# Side-chain swaps in a nanobody designed against an addiction module antitoxin

The target was a bacterial addiction module antitoxin: MAKYKITVTKTAEKTLFRLPKEIIPKIIAAIQALADNPYPSGCRKLSGHENIFRIRVQTYRIIYEVVKDTIEIIVLKVGHRKDVYR

The starting nanobody, numbered sequentially like the target, was: EVQLVESGGGLVQPGGSLRLSCAASGRTSGAVLVGWYRQAPGKGRELVAGILVLTGSTGYADSVKGRFTISRDNAKNTLYLQMNSLRPEDTAVYYCAFLFYDPDSEGGRSYDYWGQGTLVTVSS

The predicted pose of the binder on its target:
Amino acid sequence: MAKYKITVTKTAEKTLFRLPKEIIPKIIAAIQALADNPYPSGCRKLSGHENIFRIRVQTYRIIYEVVKDTIEIIVLKVGHRKDVYR
Amino acid sequence: EVQLVESGGGLVQPGGSLRLSCAASGRTSGAVLVGWYRQAPGKGRELVAGILVLTGSTGYADSVKGRFTISRDNAKNTLYLQMNSLRPEDTAVYYCAFLFYDPDSEGGRSYDYWGQGTLVTVSS
């Protein structure tokens, strides 16, 4: 099985480094797991987008795009559920 | 199981430069973030610079962006922080940190390892 390549946008990286220390490893681990399974249990497709999904880590959300043609995951946004959809 | 030893701190005038080193030993594979934190007197520890191990991407606190550069030599298992244009507000104890996530412990748990810290004093 092909592993997906993970890319994190500069916007998502910036937010990730500002999160509480306790959650950062959990967020990174969830992102890493997408390489093996782009559609983990509990992922949801974002309304209005065919290839953009969201996963949850506690009160935080990870918004990502799956690019099947290049076998790539692009992490678009990371943030608290109150902020991440804006 | 991970030992971290910082070095390179000292007293420097504003505008000066220092290079911090962190020698890591033990089981460093599996770290998800490696980086530098700092703690000023009476304050909590804050992330200064980090490397996402998965991508190699670097991130910086806004207060140090453009002045500090993090790098890693995986062959020497050493993490560096180049600090330029130092300001009095950069005065702190600087800690090297390796952050881990263990999915097998009860419900998944974060672990972290820290060095003893190296003091940086920026004083006019």

All structures and all effects of sequence changes were predicted by computation, and none was measured.

## 1. Candidate G108H

The swap G108H, in CDR3, was expected to leave affinity essentially unchanged. The glycine only grazed target K26, and the histidine did no more. A larger side chain apparently had little to gain or disturb at this edge of the interface, and the starting design remained the parent, the best design so far.

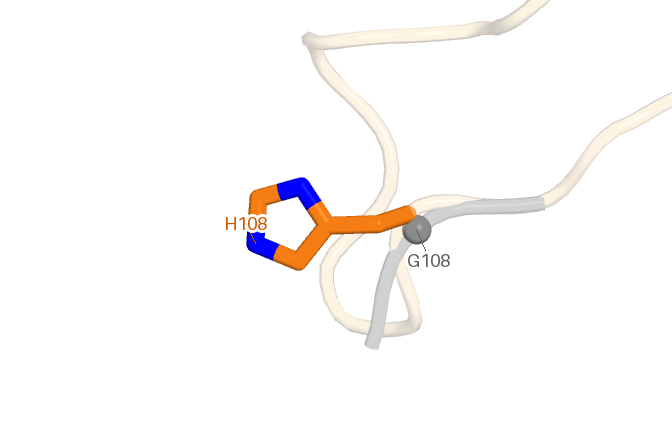
The binder's G108H swap, with no target residue near enough to draw; close-ups show the old side chain in gray, the new in orange and target residues in blue. The close-ups each come from a single predicted structure, whose polar contacts are dashed; the discussion ignores those that don't recur across predictions.

## 2. Candidate L52D

L52D, in CDR2, was expected to reduce affinity and was not kept. The leucine had rested against a hydrophobic patch formed by target L16, F17 and I28, whereas the aspartate variant could not be placed reliably on the target. A carboxylate there would probably have to shed its water without finding a polar partner.

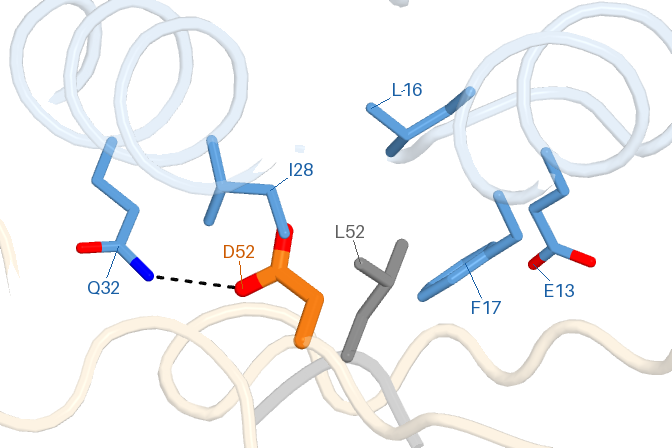
L52D with target E13, L16, F17, I28 and Q32.

## 3. Candidate V32T

With V32T, in CDR1, affinity was expected to rise, and this candidate became the parent. Threonine, which has nearly the shape of valine but a hydroxyl in place of one methyl, kept the contacts with target P25 and I28. The gains lay elsewhere: binder L33 reached target I24, while binder T55 met target V8 and hydrogen-bonded to target E13. The swap may therefore have let CDR1 and CDR2 settle more closely onto the surface.

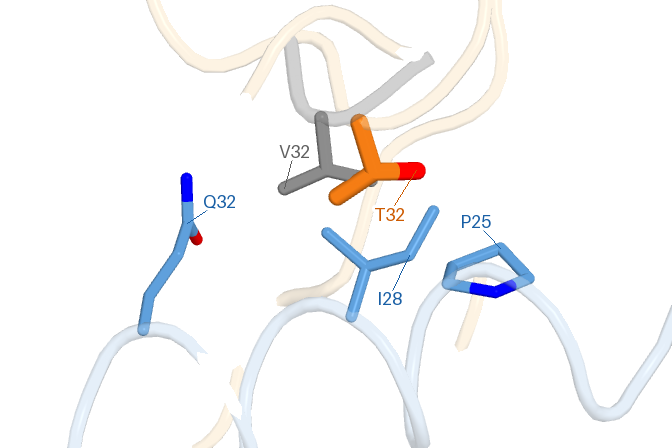
V32T beside target P25, I28 and Q32.

## 4. Candidate S57H

Lower affinity was expected from S57H, in CDR2, so the parent stood. The serine had hydrogen-bonded to target E13, and the histidine both preserved that bond and leaned against the glutamate. The contacts alone did not explain the loss, although the ring may have been too bulky for this part of the loop.

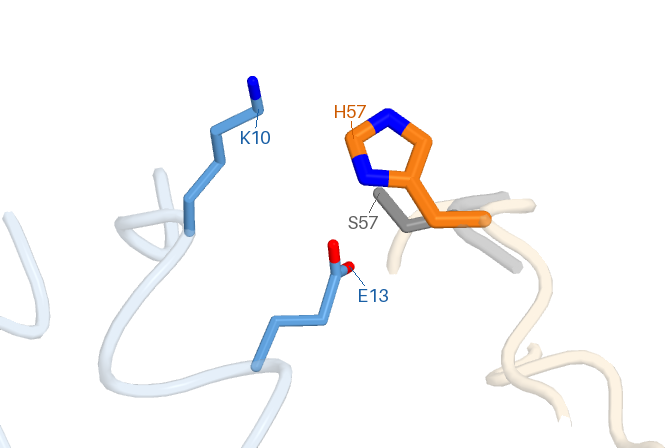
S57H with target K10 and E13.

## 5. Candidate L99I

L99I, in CDR3, was expected to reduce affinity sharply and was discarded. The leucine had lain against target K21 and P25, but with isoleucine no dependable binding arrangement emerged. The two residues are equal in size and similarly hydrophobic, which suggested that the site depended on the particular shape of leucine, whose branch lies farther from the backbone.

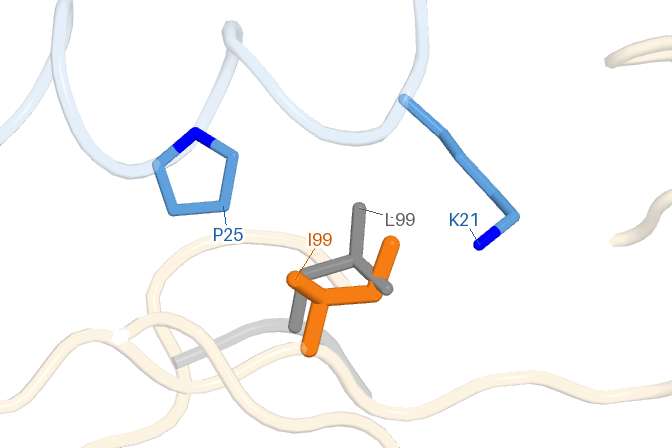
L99I next to target K21 and P25.

## 6. Candidate G59S

The CDR2 swap G59S was expected to weaken binding and was not carried forward. Serine turned the glycine's marginal contact with target F17 into a firmer one, but binder L33 lost touch with target I24. The added side chain may have held F17 slightly farther off, at the expense of hydrophobic packing nearby.

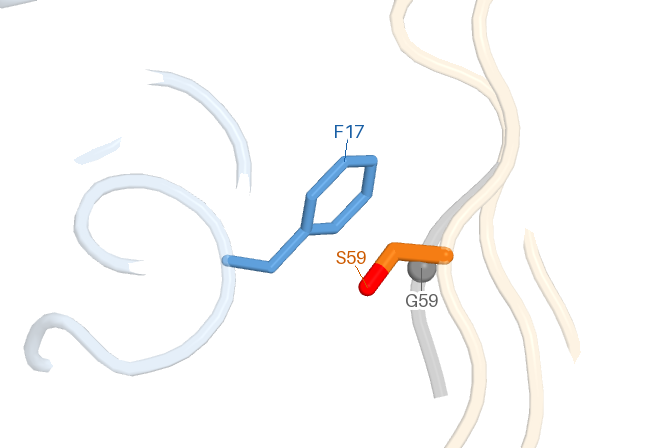
G59S and target F17.

## 7. Candidate L54F

No appreciable change in affinity was expected from L54F, in CDR2, and the parent was retained. Phenylalanine kept the leucine's contacts with target I31 and Q32 and added I28, while the backbone of binder G107 gained a hydrogen bond to target K26. However, binder T55 lost both its contact with target V8 and its hydrogen bond to E13. These gains and losses appeared to cancel.

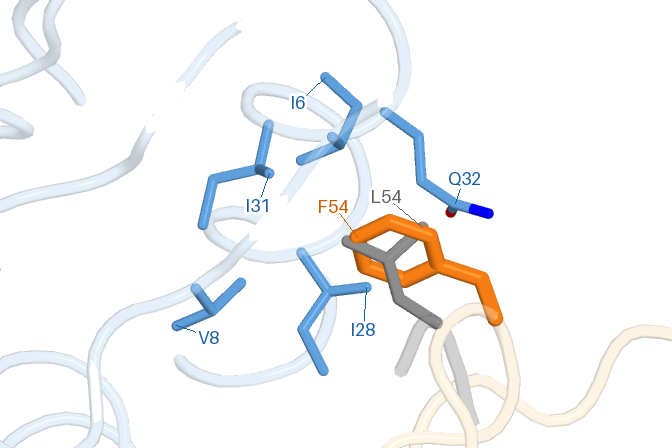
L54F among target I6, V8, I28, I31 and Q32.

## 8. Candidate G30S

G30S, in CDR1, was expected to be neutral for affinity and was not adopted. Neither glycine nor serine made a consistent contact with the target, so the new hydroxyl seemingly had nothing to contribute to the interface.

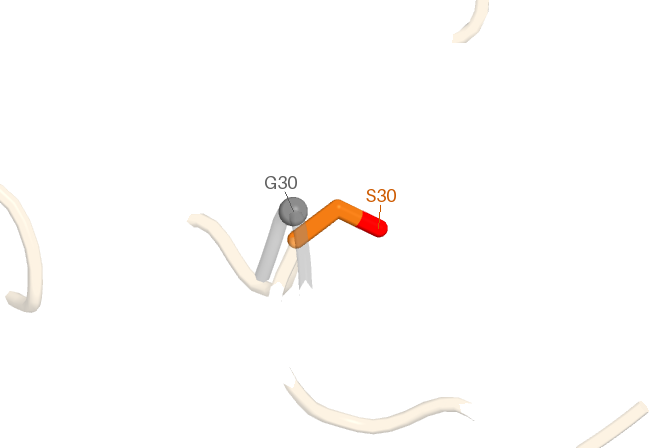
G30S, with no target residue close enough to be drawn.

## 9. Candidate F100D

A fall in affinity was expected for F100D, in CDR3, leaving the parent in place. Both the phenylalanine and the aspartate merely brushed target P25, so direct contacts did not account for the result. The aromatic ring may instead have supported the loop that presented binder L99 and Y101 to the target.

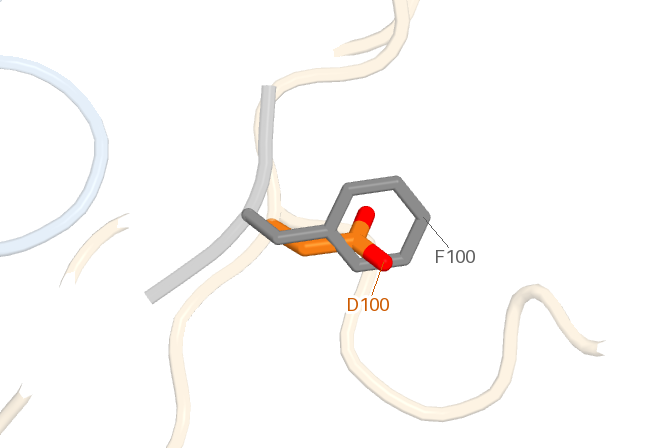
F100D, shown without target residues because none lies close enough.

## 10. Candidate G50F

G50F, in CDR2, was expected to reduce affinity greatly and was set aside. The glycine had sat just within reach of target F17, between binder L47 and L52 in the sequence, both of which contacted that ring. The phenylalanine variant had no well-defined position on the target, plausibly because its own ring filled space that F17 needed.

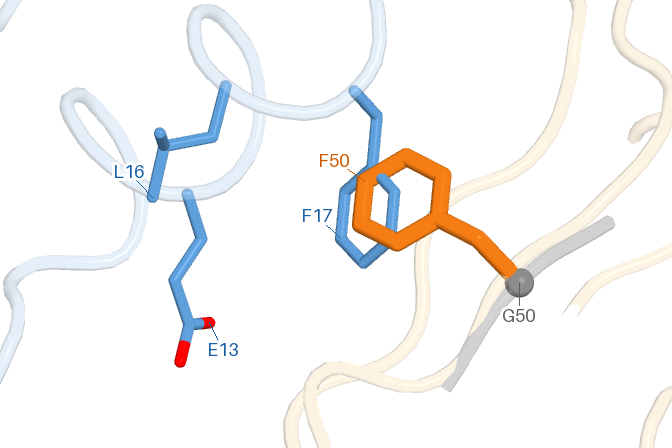
G50F laid onto the parent's pose, with target E13, L16 and F17.

## 11. Candidate G50Q

For G50Q, at the same CDR2 position, a large loss of affinity was expected, and the glycine stayed. Its light contact with target F17 gave way to a complex that could not be modelled with confidence. Glutamine is more flexible than phenylalanine and is polar, so the problem seemed to be the added volume more than aromatic character.

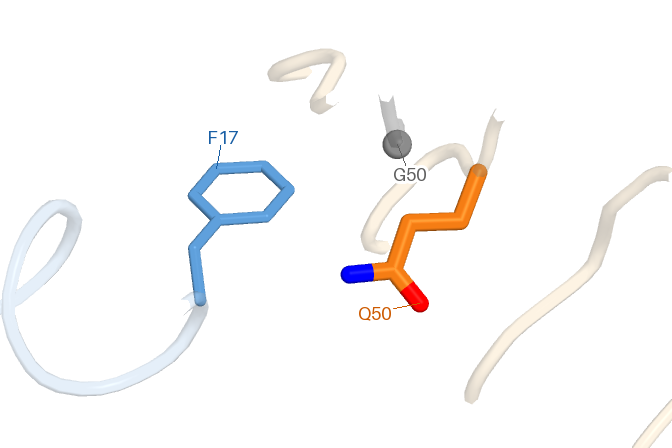
G50Q beside target F17.

## 12. Candidate G50D

Affinity was expected to drop steeply with G50D, which was also passed over. Where glycine had allowed target F17 to approach, aspartate left the binding arrangement uncertain. A charge beside an aromatic face may have added a penalty, but the simplest reading of the aromatic, neutral polar and acidic swaps together was a lack of room.

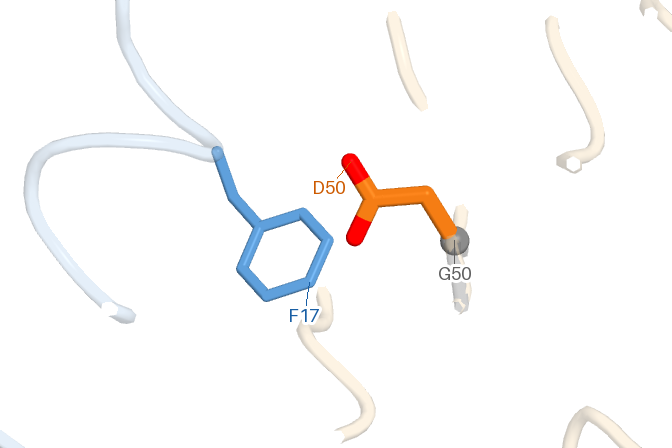
G50D superimposed on the parent's pose, with target F17.

## 13. Candidate S57G

S57G, in CDR2, was expected to enhance affinity, and the candidate carrying V32T/S57G became the parent. Glycine gave up the serine's hydrogen bond to target E13 and made only glancing contact with E13 and F17. That bond was evidently dispensable, perhaps because binder T55 also engaged the glutamate. Since histidine had fared worse than serine and glycine better, the position seemed to reward small size or backbone freedom.

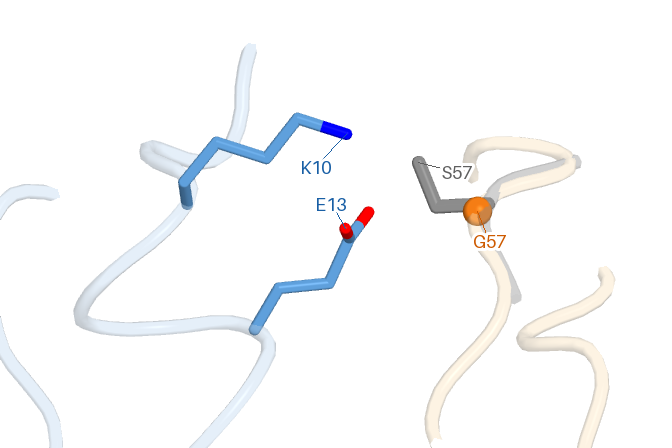
S57G with target K10 and E13.

## 14. Candidate G50F on the V32T/S57G parent

Introduced into the new parent, G50F was again expected to reduce affinity severely and was not kept. The glycine still skimmed target F17, and the phenylalanine variant again lacked a trustworthy placement. Removing the side chain at binder position 57 had apparently not made room for a ring at position 50.

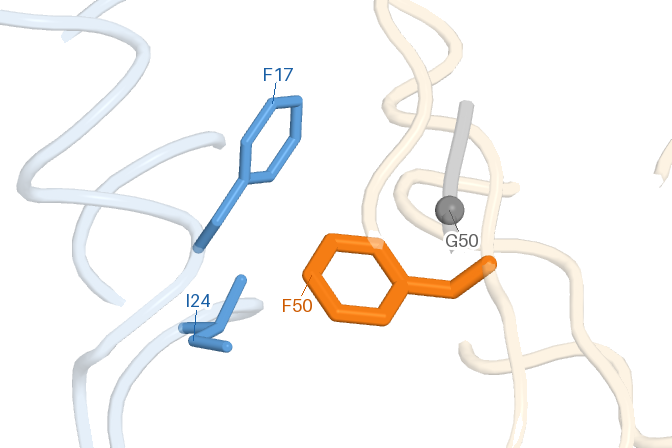
G50F with target F17 and I24.

## 15. Candidate L99K

The CDR3 swap L99K was expected to cost a great deal of affinity, so leucine was retained. Its contacts with target K21 and P25 were replaced by an unresolved binding arrangement. A positive charge next to K21 could be repulsive, but uncharged isoleucine had also fared very poorly, making the loss of leucine's fit the more general explanation.

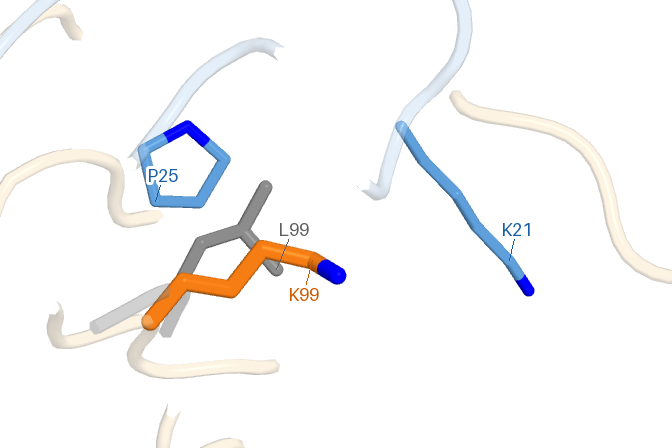
L99K near target K21 and P25.

## 16. Candidate T32I

T32I, in CDR1, was expected to lower affinity markedly, and the parent was unchanged. Isoleucine touched target P25 and I28 just as threonine had, yet binder L54 lost target I31 and binder L99 lost target K21. Being larger than either valine or threonine, it may have wedged the surfaces apart and loosened both CDR2 and CDR3.

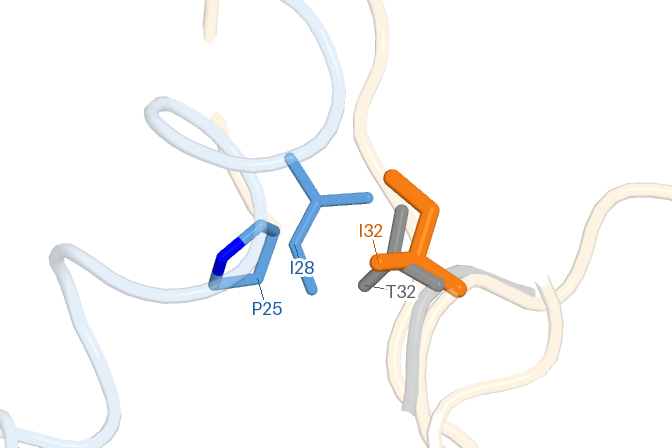
T32I against target P25 and I28.

## The final design

The best design carried V32T/S57G. It was expected to have much higher affinity than the starting nanobody, although its interface was predicted with only moderate confidence.

Its sequence was: EVQLVESGGGLVQPGGSLRLSCAASGRTSGATLVGWYRQAPGKGRELVAGILVLTGGTGYADSVKGRFTISRDNAKNTLYLQMNSLRPEDTAVYYCAFLFYDPDSEGGRSYDYWGQGTLVTVSS

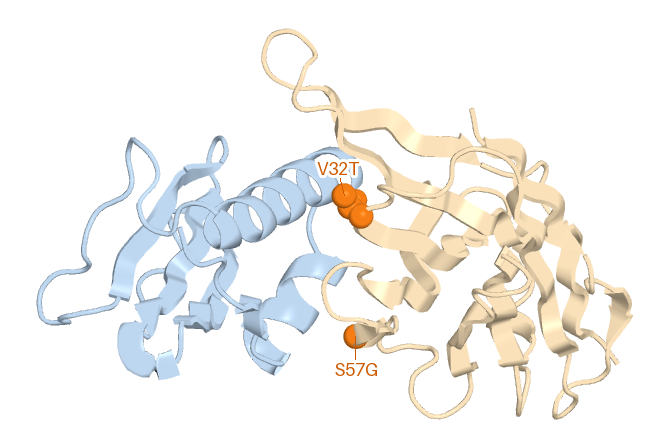
The whole final complex, with the target in pale blue, the binder in pale orange and the side chains that differ from the start as orange spheres.

## What the predictions favored

The predictions favored close hydrophobic packing against a largely helical face of the target. Binder L33, L47 and L52 surrounded target F17, with L33 also reaching I24 and L52 reaching E13, L16 and I28. Binder L54 covered target I31 and Q32, and phenylalanine served about equally well there. Around target P25, the preferred residues were a compact threonine at binder position 32 and leucine specifically at 99, with Y101 extending across target P25, K26 and A29.

Polar and framework contacts completed the modelled interface, though none of the following binder residues was varied. T55 hydrogen-bonded to target E13 and S110 to the backbone of target E22. D62 and D112 formed salt bridges with target R18 and K21, respectively, and Y37 and W114 also lay against K21. K65 sat close to the like-charged target R18, a possible liability.

Elsewhere, the predictions favored leaving space, with glycine at binder positions 50, 57 and 59, and keeping the aromatic F100 in CDR3. The swaps at peripheral positions 30 and 108 made little difference. The changes to avoid were aspartate at 52 or 100, added bulk at 32, 57 or 59, and above all a side chain crowding position 50 or the loss of leucine at 99.